Refining a nanobody against a suppressor of fused domain protein

The target is a suppressor of fused domain protein from Capnocytophaga canimorsus.

Target sequence: MTPSTENIAYAQFLAKAIGINPRVFPYYDNHKINFIDILSIDDPFNTEIAFYSTIGLSDFPNKIAMNDNSMLNIPVELLMFGYKKYDKIGNILANVSACVLLLSL

Starting nanobody binder, numbered sequentially along its chain: QVQLVESGGGLVRTGGSLRLSCAASGSISSNNRWKWYRQAPGLQREWIATINTDGHTVYASSVEGRFTGSRENEETVYLYLNNLEPEDTAVYYCEVIVFDIFEPYWGQGTQVTVSS

Structure prediction before any mutation:
């Protein structure tokens, strides 16, 4: 997965809107062929808390069945916040993102 | 303010090897990502490799198995070009994005020419 210009702009928007100290971490599949980026942004009022977001999940189909049997593609990014000492938050977002990709219905 | 300097390009015979390097002119944040691109005359710029903060590298299918990217440190990366063919002739560019500010920086490029 290669980040697009749009993904960079999304990350910049979040960093400006939410807080300080943005960091990007790749989270790989089991074979280290593919990765999804997880953006971490510290809460400026309590740096023990960070906001986490996927970057680029919206590049993949996320199709929702409509009542008329047509499919609607709704691109999404996933966000979460929590204490940084619970270091599995990025893994949770990456695992949920993998489920979205596998279920691409 | 940061400038990238590519080096290591040149003329090489088919089947030969080169090592390209890209170095930042100053200190940059360790949370960064480097990319290598190439552009042959009359063609669009082609992505070749991405070198992540942890040093892991992902390749375009056109070069996988022949090219190897690596990170020496926060400011310097390499691209090893092996089994070169005339179709690999291009100007090779590096890019770094520094995730503290999400600012991309580009190099001027280095020419690689592969002769028959």
């Amino acid at each position: 997965m290669t980040p697009s210009t749009e993904n960079i702009a999304y990350a910049q928007f979040l960093a400006k809107a939410i807080g300080i100290n943005p960091r990007v971490f790749p989270y790989y599949d089991n074979h280290k062929i593919n990765f999804i980026d997880i953006l971490s942004i510290d809460d400026p009022f309590n740096t023990e808390i960070a906001f986490y977001s996927t970057i680029g999940l919206s590049d993949f189909p996320n199709k929702i069945a409509m009542n008329d049997n047509s499919m609607l593609n709704i691109p999404v990014e996933l966000l979460m916040f929590g204490y940084k000492k619970y270091d599995k938050i990025g893994n949770i977002l990456a695992n949920v993102s993998a489920c979205v990709l596998l279920l691409s219905l | 303010q940061v400038q990238l300097v590519e080096s290591g390009g040149g003329l090489v015979r088919t089947g030969g090897s080169l090592r390209l390097s890209c170095a930042a002119s100053g200190s940059i944040s360790s949370n960064n990502r480097w990319k290598w691109y190439r552009q042959a005359p009359g063609l669009q710029r082609e992505w070749i490799a991405t070198i992540n903060t942890d040093g892991h590298t992902v390749y375009a299918s056109s070069v996988e198995g022949r090219f190897t990217g690596s990170r020496e440190n926060e400011e310097t990366v390499y691209l090893y070009l092996n089994n070169l063919e005339p179709e690999d002739t291009a100007v090779y560019y590096c890019e770094v994005i520094v995730f503290d500010i999400f600012e991309p920086y580009w190099g001027q490029g280095t020419q690689v020419t592969v002769s028959s």

Every structure and outcome here is computed, and none has been confirmed by experiment.

Could the replacement N31K, in the binder's CDR1 loop, boost its affinity for the target? No, the prediction is weaker binding. Asn31 rests against the target's Arg23 and hydrogen-bonds to the backbone of Val24. The variant has no reliable pose, but a long, positive lysine plausibly fits poorly beside an arginine. The starting design remains the running best.

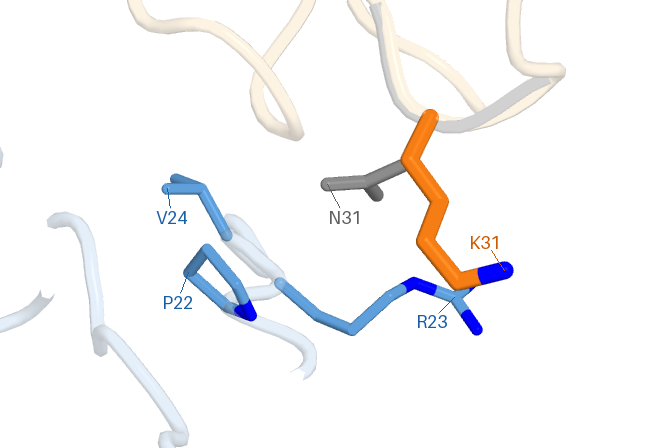
N31K on the earlier pose near Arg23 and Val24, with the old side chain gray, the new one orange and target residues blue. These views use one predicted model apiece and draw its polar contacts as dashes; some don't hold up in repeat predictions, and the text doesn't count them.

Is predicted binding lower or higher after N52L in CDR2 and F102G in CDR3? Lower. Asn52 hydrogen-bonds to the target's Tyr28, which a leucine side chain cannot do. Phe102 lies against target residues Ala11, Gln12, Pro22, Val24 and Leu39, where glycine would leave a gap. Either loss could matter, and no dependable pose emerges.

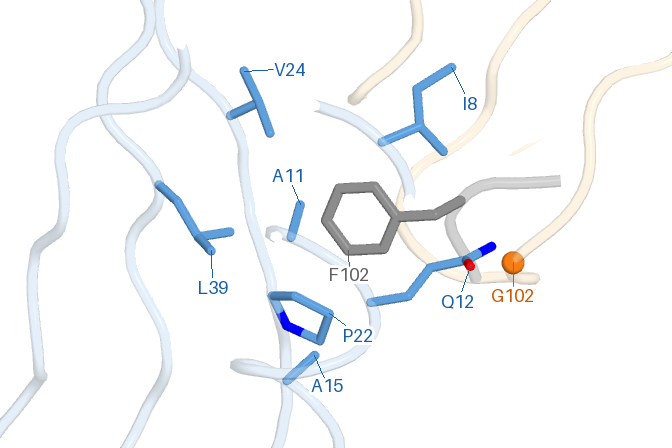
F102G on the earlier pose near target residues Ala11, Gln12 and Val24.

In which direction do D100T and F102Y, both in CDR3, push predicted binding? Upward, and the pair becomes the running best. Position 100 only grazes the target's Pro22 before and after. Tyr102 keeps the contacts with Ala11 and Val24 and the backbone hydrogen bond to Gln12, while trading other packing for Pro3 and Ile8. The binder's Pro104 also reaches Ile8, as Ile97 leaves it. The reseated ring may help, but neither replacement is tested alone.

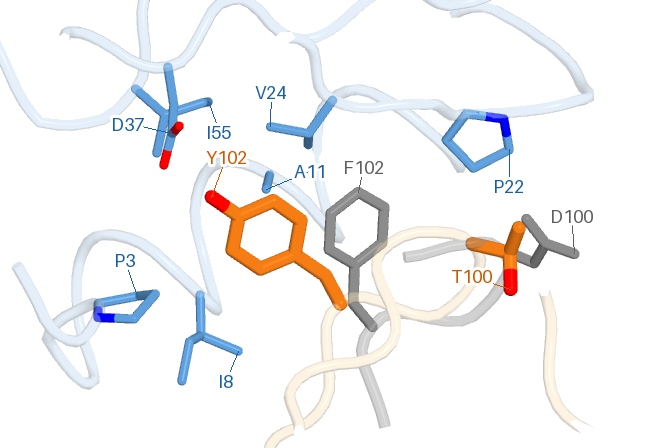
F102Y and D100T with target residues Pro3, Ile8, Ala11, Pro22 and Val24.

Could D54L in CDR2 strengthen binding? No, predicted binding stays about level, so the running best stands. Leucine gives up the aspartate's hydrogen bond to the target's Tyr28 and packs against Tyr28 and Lys32. The pose shifts: the binder's Asn31 loses its contacts, while Asn52 and Thr53 form new hydrogen bonds. Gains and losses seem to cancel.

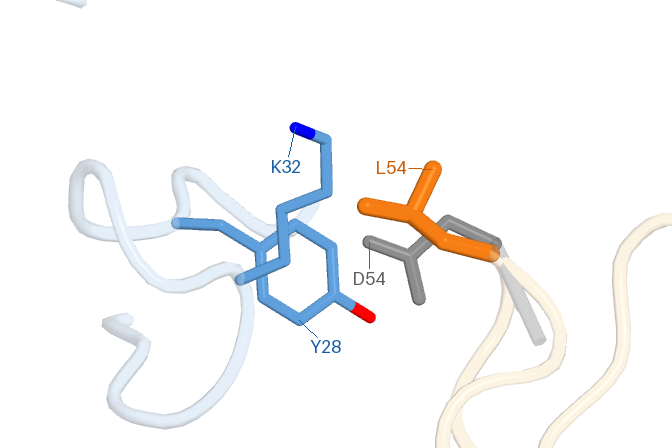
D54L near target residues Tyr28 and Lys32, with the old binder laid onto the new pose.

Is modelled binding lower or higher after P104Y in CDR3? Neither; it is essentially the same, and proline stays. Tyrosine keeps the contact with the target's Ile8, adds Thr2 and hydrogen-bonds to the backbone of Pro3. Meanwhile the binder's Tyr102 exchanges packing on Pro3 for Gln12. Extra contacts need not bring a predicted gain.

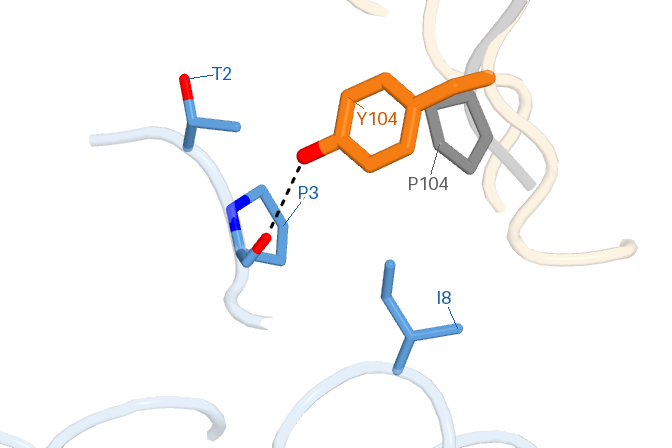
P104Y with target residues Thr2, Pro3 and Ile8.

Which way do T53F and D54Y in CDR2 move predicted binding? Downward. Position 53 hardly meets the target with either side chain, and Tyr54 packs against the target's Tyr28 and Lys32. The pose shifts, and despite new contacts elsewhere, both positions 52 and 54 lose their hydrogen bonds to Tyr28. Two adjacent rings may be too bulky here.

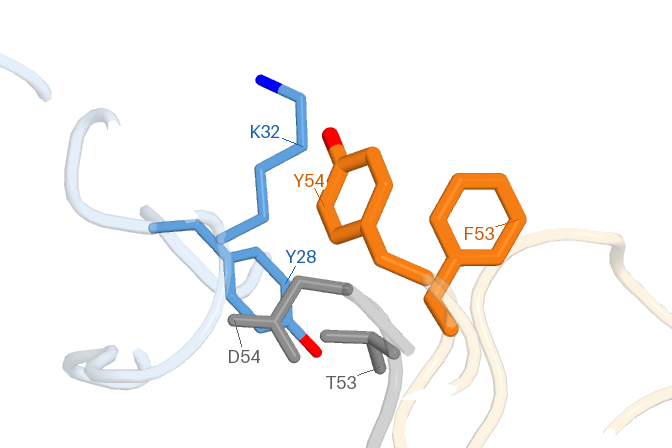
D54Y and T53F near target residues Tyr28 and Lys32, with the old binder laid onto the new pose.

Could N31Q and N52K together raise affinity? No, predicted binding falls sharply, with no trustworthy pose. The binder's two asparagines hydrogen-bond to the target's Val24 backbone and Tyr28, respectively. Both replacements are longer and may overshoot those partners.

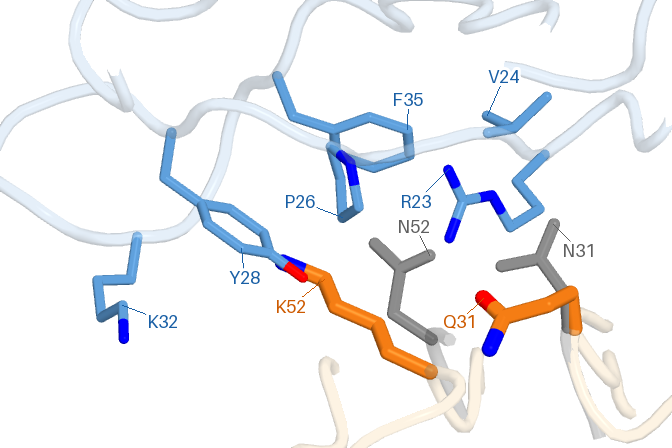
N52K and N31Q on the earlier pose near target residues Arg23, Val24 and Tyr28.

Is predicted binding lower or higher after R33H in CDR1 and I97M in CDR3? Much lower. Arg33 lies against the target's Phe35 and forms a salt bridge with Asp37, while Ile97 touches Pro3. Histidine is shorter and mostly uncharged, so a broken salt bridge is a reasonable guess. The pose is uncertain, however, and methionine may contribute.

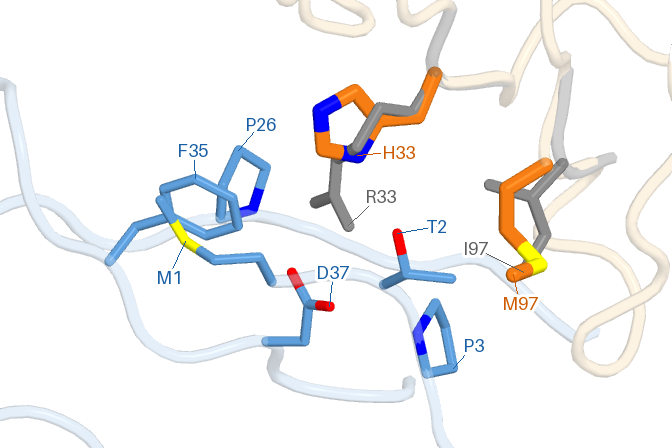
R33H and I97M on the earlier pose near target residues Pro3, Phe35 and Asp37.

In which direction do N52R and I97R push computed binding? Steeply downward, and the model cannot place the binder with confidence. Long, charged arginines replace a compact polar residue beside the target's Pro26 and Tyr28 and a hydrophobic one against Pro3. Crowding or buried charge at either site could be responsible.

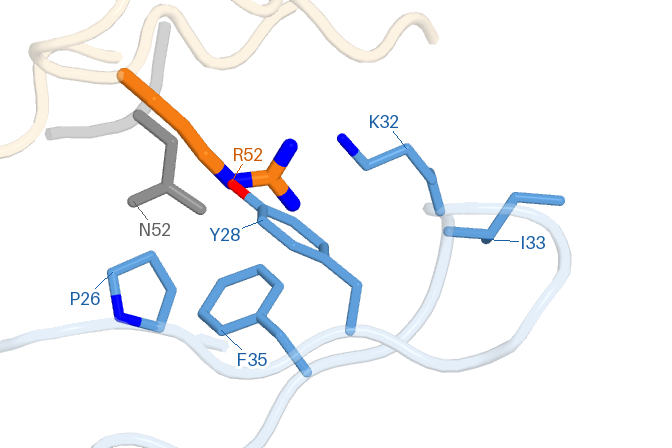
N52R on the earlier pose near target residues Pro26 and Tyr28.

Could N31V and D54W tighten binding? No, it is predicted to be far weaker, and the pose is unresolved. Valine has no polar group to offer the target's Val24 backbone, and tryptophan puts a large ring where aspartate meets Tyr28. Since leucine is tolerated at binder position 54, losing the aspartate seems an insufficient explanation.

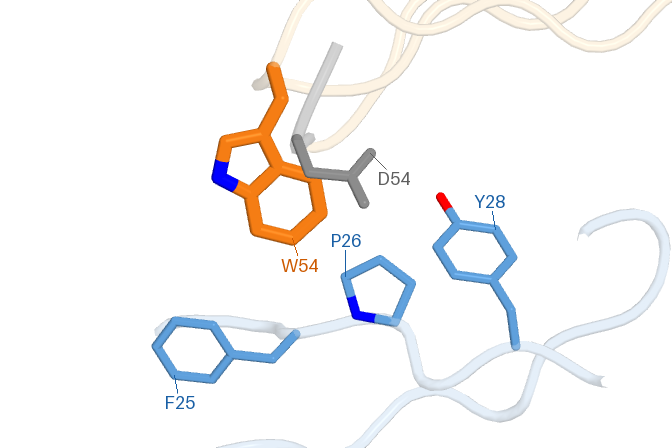
D54W on the earlier pose near target residues Pro26 and Tyr28.

Is modelled binding lower or higher after R33N in CDR1 and E95Y in CDR3? Far lower, without a reliable pose. Asparagine cannot reproduce the arginine's salt bridge to the target's Asp37, and tyrosine adds bulk where Glu95 just brushes Thr2. Both rounds that remove Arg33 suggest it matters, though each carries a second replacement.

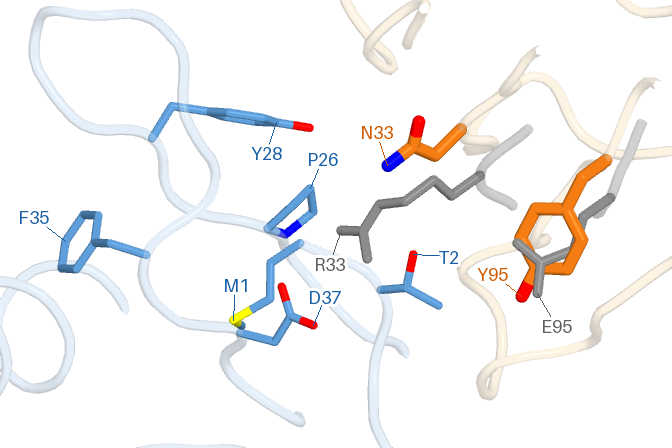
R33N and E95Y with target residues Thr2, Phe35 and Asp37.

Where do N52A and Y102L take predicted binding? Downward, with no settled pose. Alanine cannot make the side-chain hydrogen bond to the target's Tyr28. Leucine is hydrophobic, but may fill the space among Pro3, Ile8, Ala11 and Val24 less well than an aromatic ring.

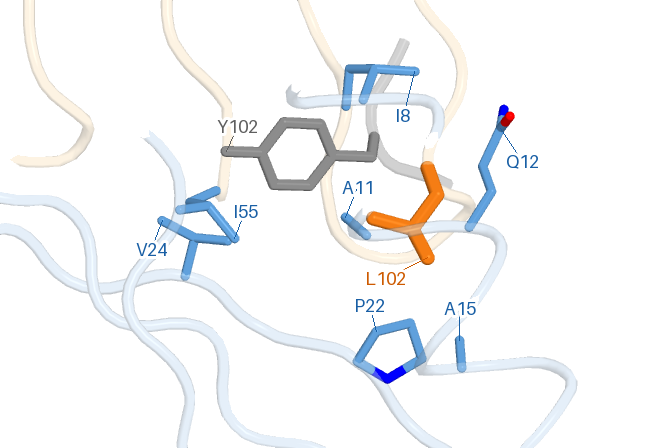
Y102L on the earlier pose near target residues Ile8, Ala11 and Val24.

Could T100S and Y102G boost affinity? No, the prediction is a large drop, and the pose is unreliable. Serine only trims a side chain that scarcely reaches the target's Pro22. Glycine removes the whole ring lying against Ile8, Ala11 and Val24 and may loosen CDR3, making it the likelier cause, though this is not isolated.

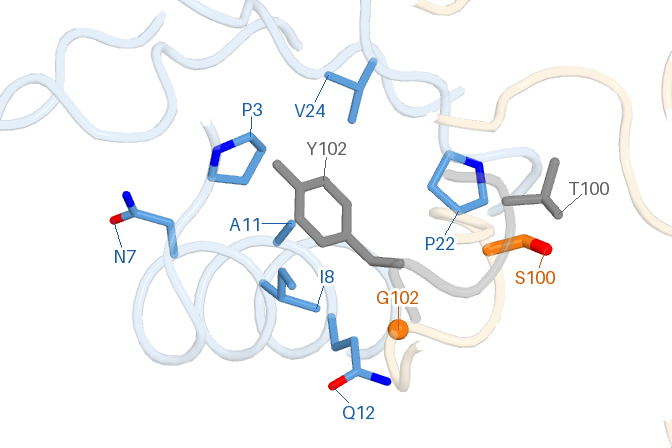
Y102G and T100S with target residues Ile8, Ala11, Pro22 and Val24.

Is predicted binding lower or higher after N52D in CDR2 and I101Q in CDR3? Higher, and both join the running best. Asp52 keeps the contact with the target's Pro26 and the hydrogen bond to Tyr28, and now also packs against Tyr28, which the binder's Asp54 releases. Gln101 retains the backbone hydrogen bond to the target's Gln12. The binder's Tyr102 loses its own bond to Gln12 but gains one to Asp37. Aspartate preserves asparagine's size and accepts hydrogen bonds well, which may suit this site, but the credit cannot be divided.

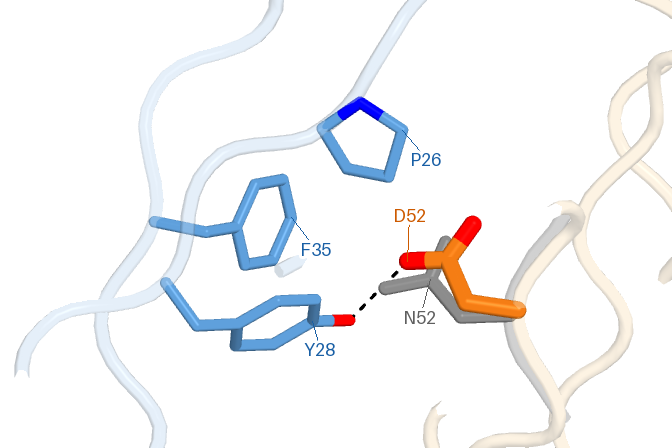
N52D with target residues Pro26, Tyr28 and Phe35.

In which direction does F99L in CDR3 push modelled binding? Upward, so it enters the running best. Leucine packs against the target's Val24 just as phenylalanine does. The gains appear nearby: the binder's Tyr102 now packs against Asp37, and its Glu103 hydrogen-bonds to Gln12. The smaller side chain may let the loop settle closer.

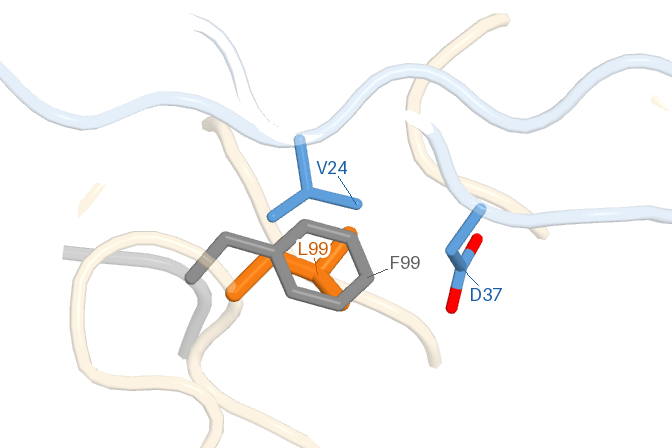
F99L with target residues Val24 and Asp37.

Could N32T in CDR1 and E103Q in CDR3 improve affinity? No, predicted binding stays about level, and neither is kept. Position 32 makes no consistent contact either way, and the binder's Glu95 loses its packing against the target's Thr2. Gln103 preserves the hydrogen bond to the target's Gln12, suggesting that this contact needs no charge.

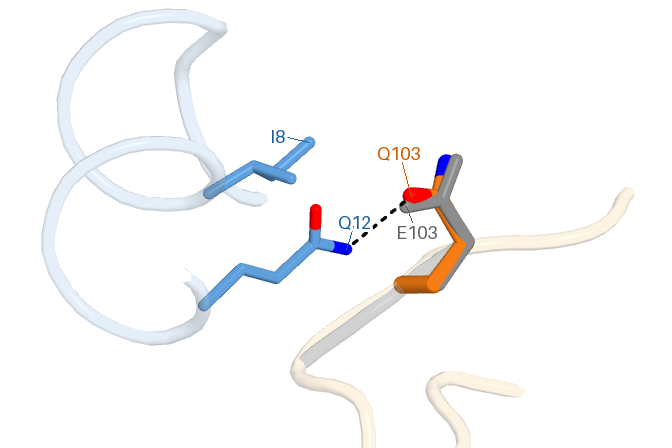
E103Q with target residues Ile8 and Gln12.

The best design overall carries N52D, F99L, D100T, I101Q and F102Y. It is predicted to bind far better than the start, with moderate confidence in its interface.

Final sequence: QVQLVESGGGLVRTGGSLRLSCAASGSISSNNRWKWYRQAPGLQREWIATIDTDGHTVYASSVEGRFTGSRENEETVYLYLNNLEPEDTAVYYCEVIVLTQYEPYWGQGTQVTVSS

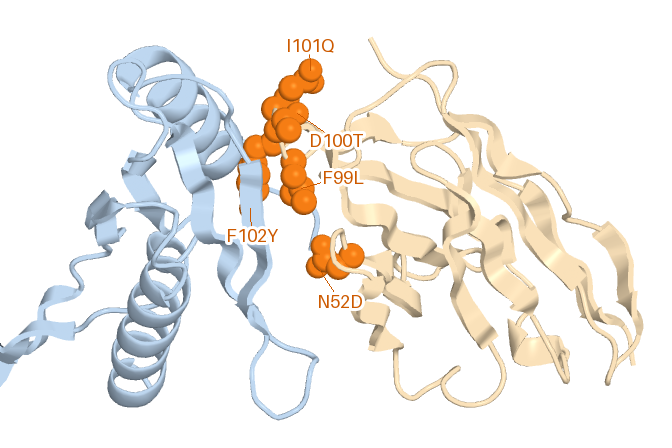
The final complex, with the target pale blue, the binder pale orange and the changed side chains as orange spheres.

What does this target want from a binder? The predictions favor an aromatic ring at binder position 102. Tyrosine there lies among the target's Pro3, helix residues Asn7, Ile8 and Ala11, and Val24 and Ile55, with a hydrogen bond to Asp37. Around it, they favor leucine at 99 against Val24, hydrophobic residues at 97 and 104 against Pro3, and a polar side chain at 103 for Gln12.

Along the target's strands, the predictions favor the binder's Asn31 for the Val24 backbone, Arg33 for Phe35 and Asp37, and a short hydrogen-bond acceptor at 52 for Tyr28. They disfavor lysine at 31 and, on evidence from paired replacements only, shrinking 33 or 102, long positive or nonpolar side chains at 52, arginine at 97 and large rings at 53 and 54.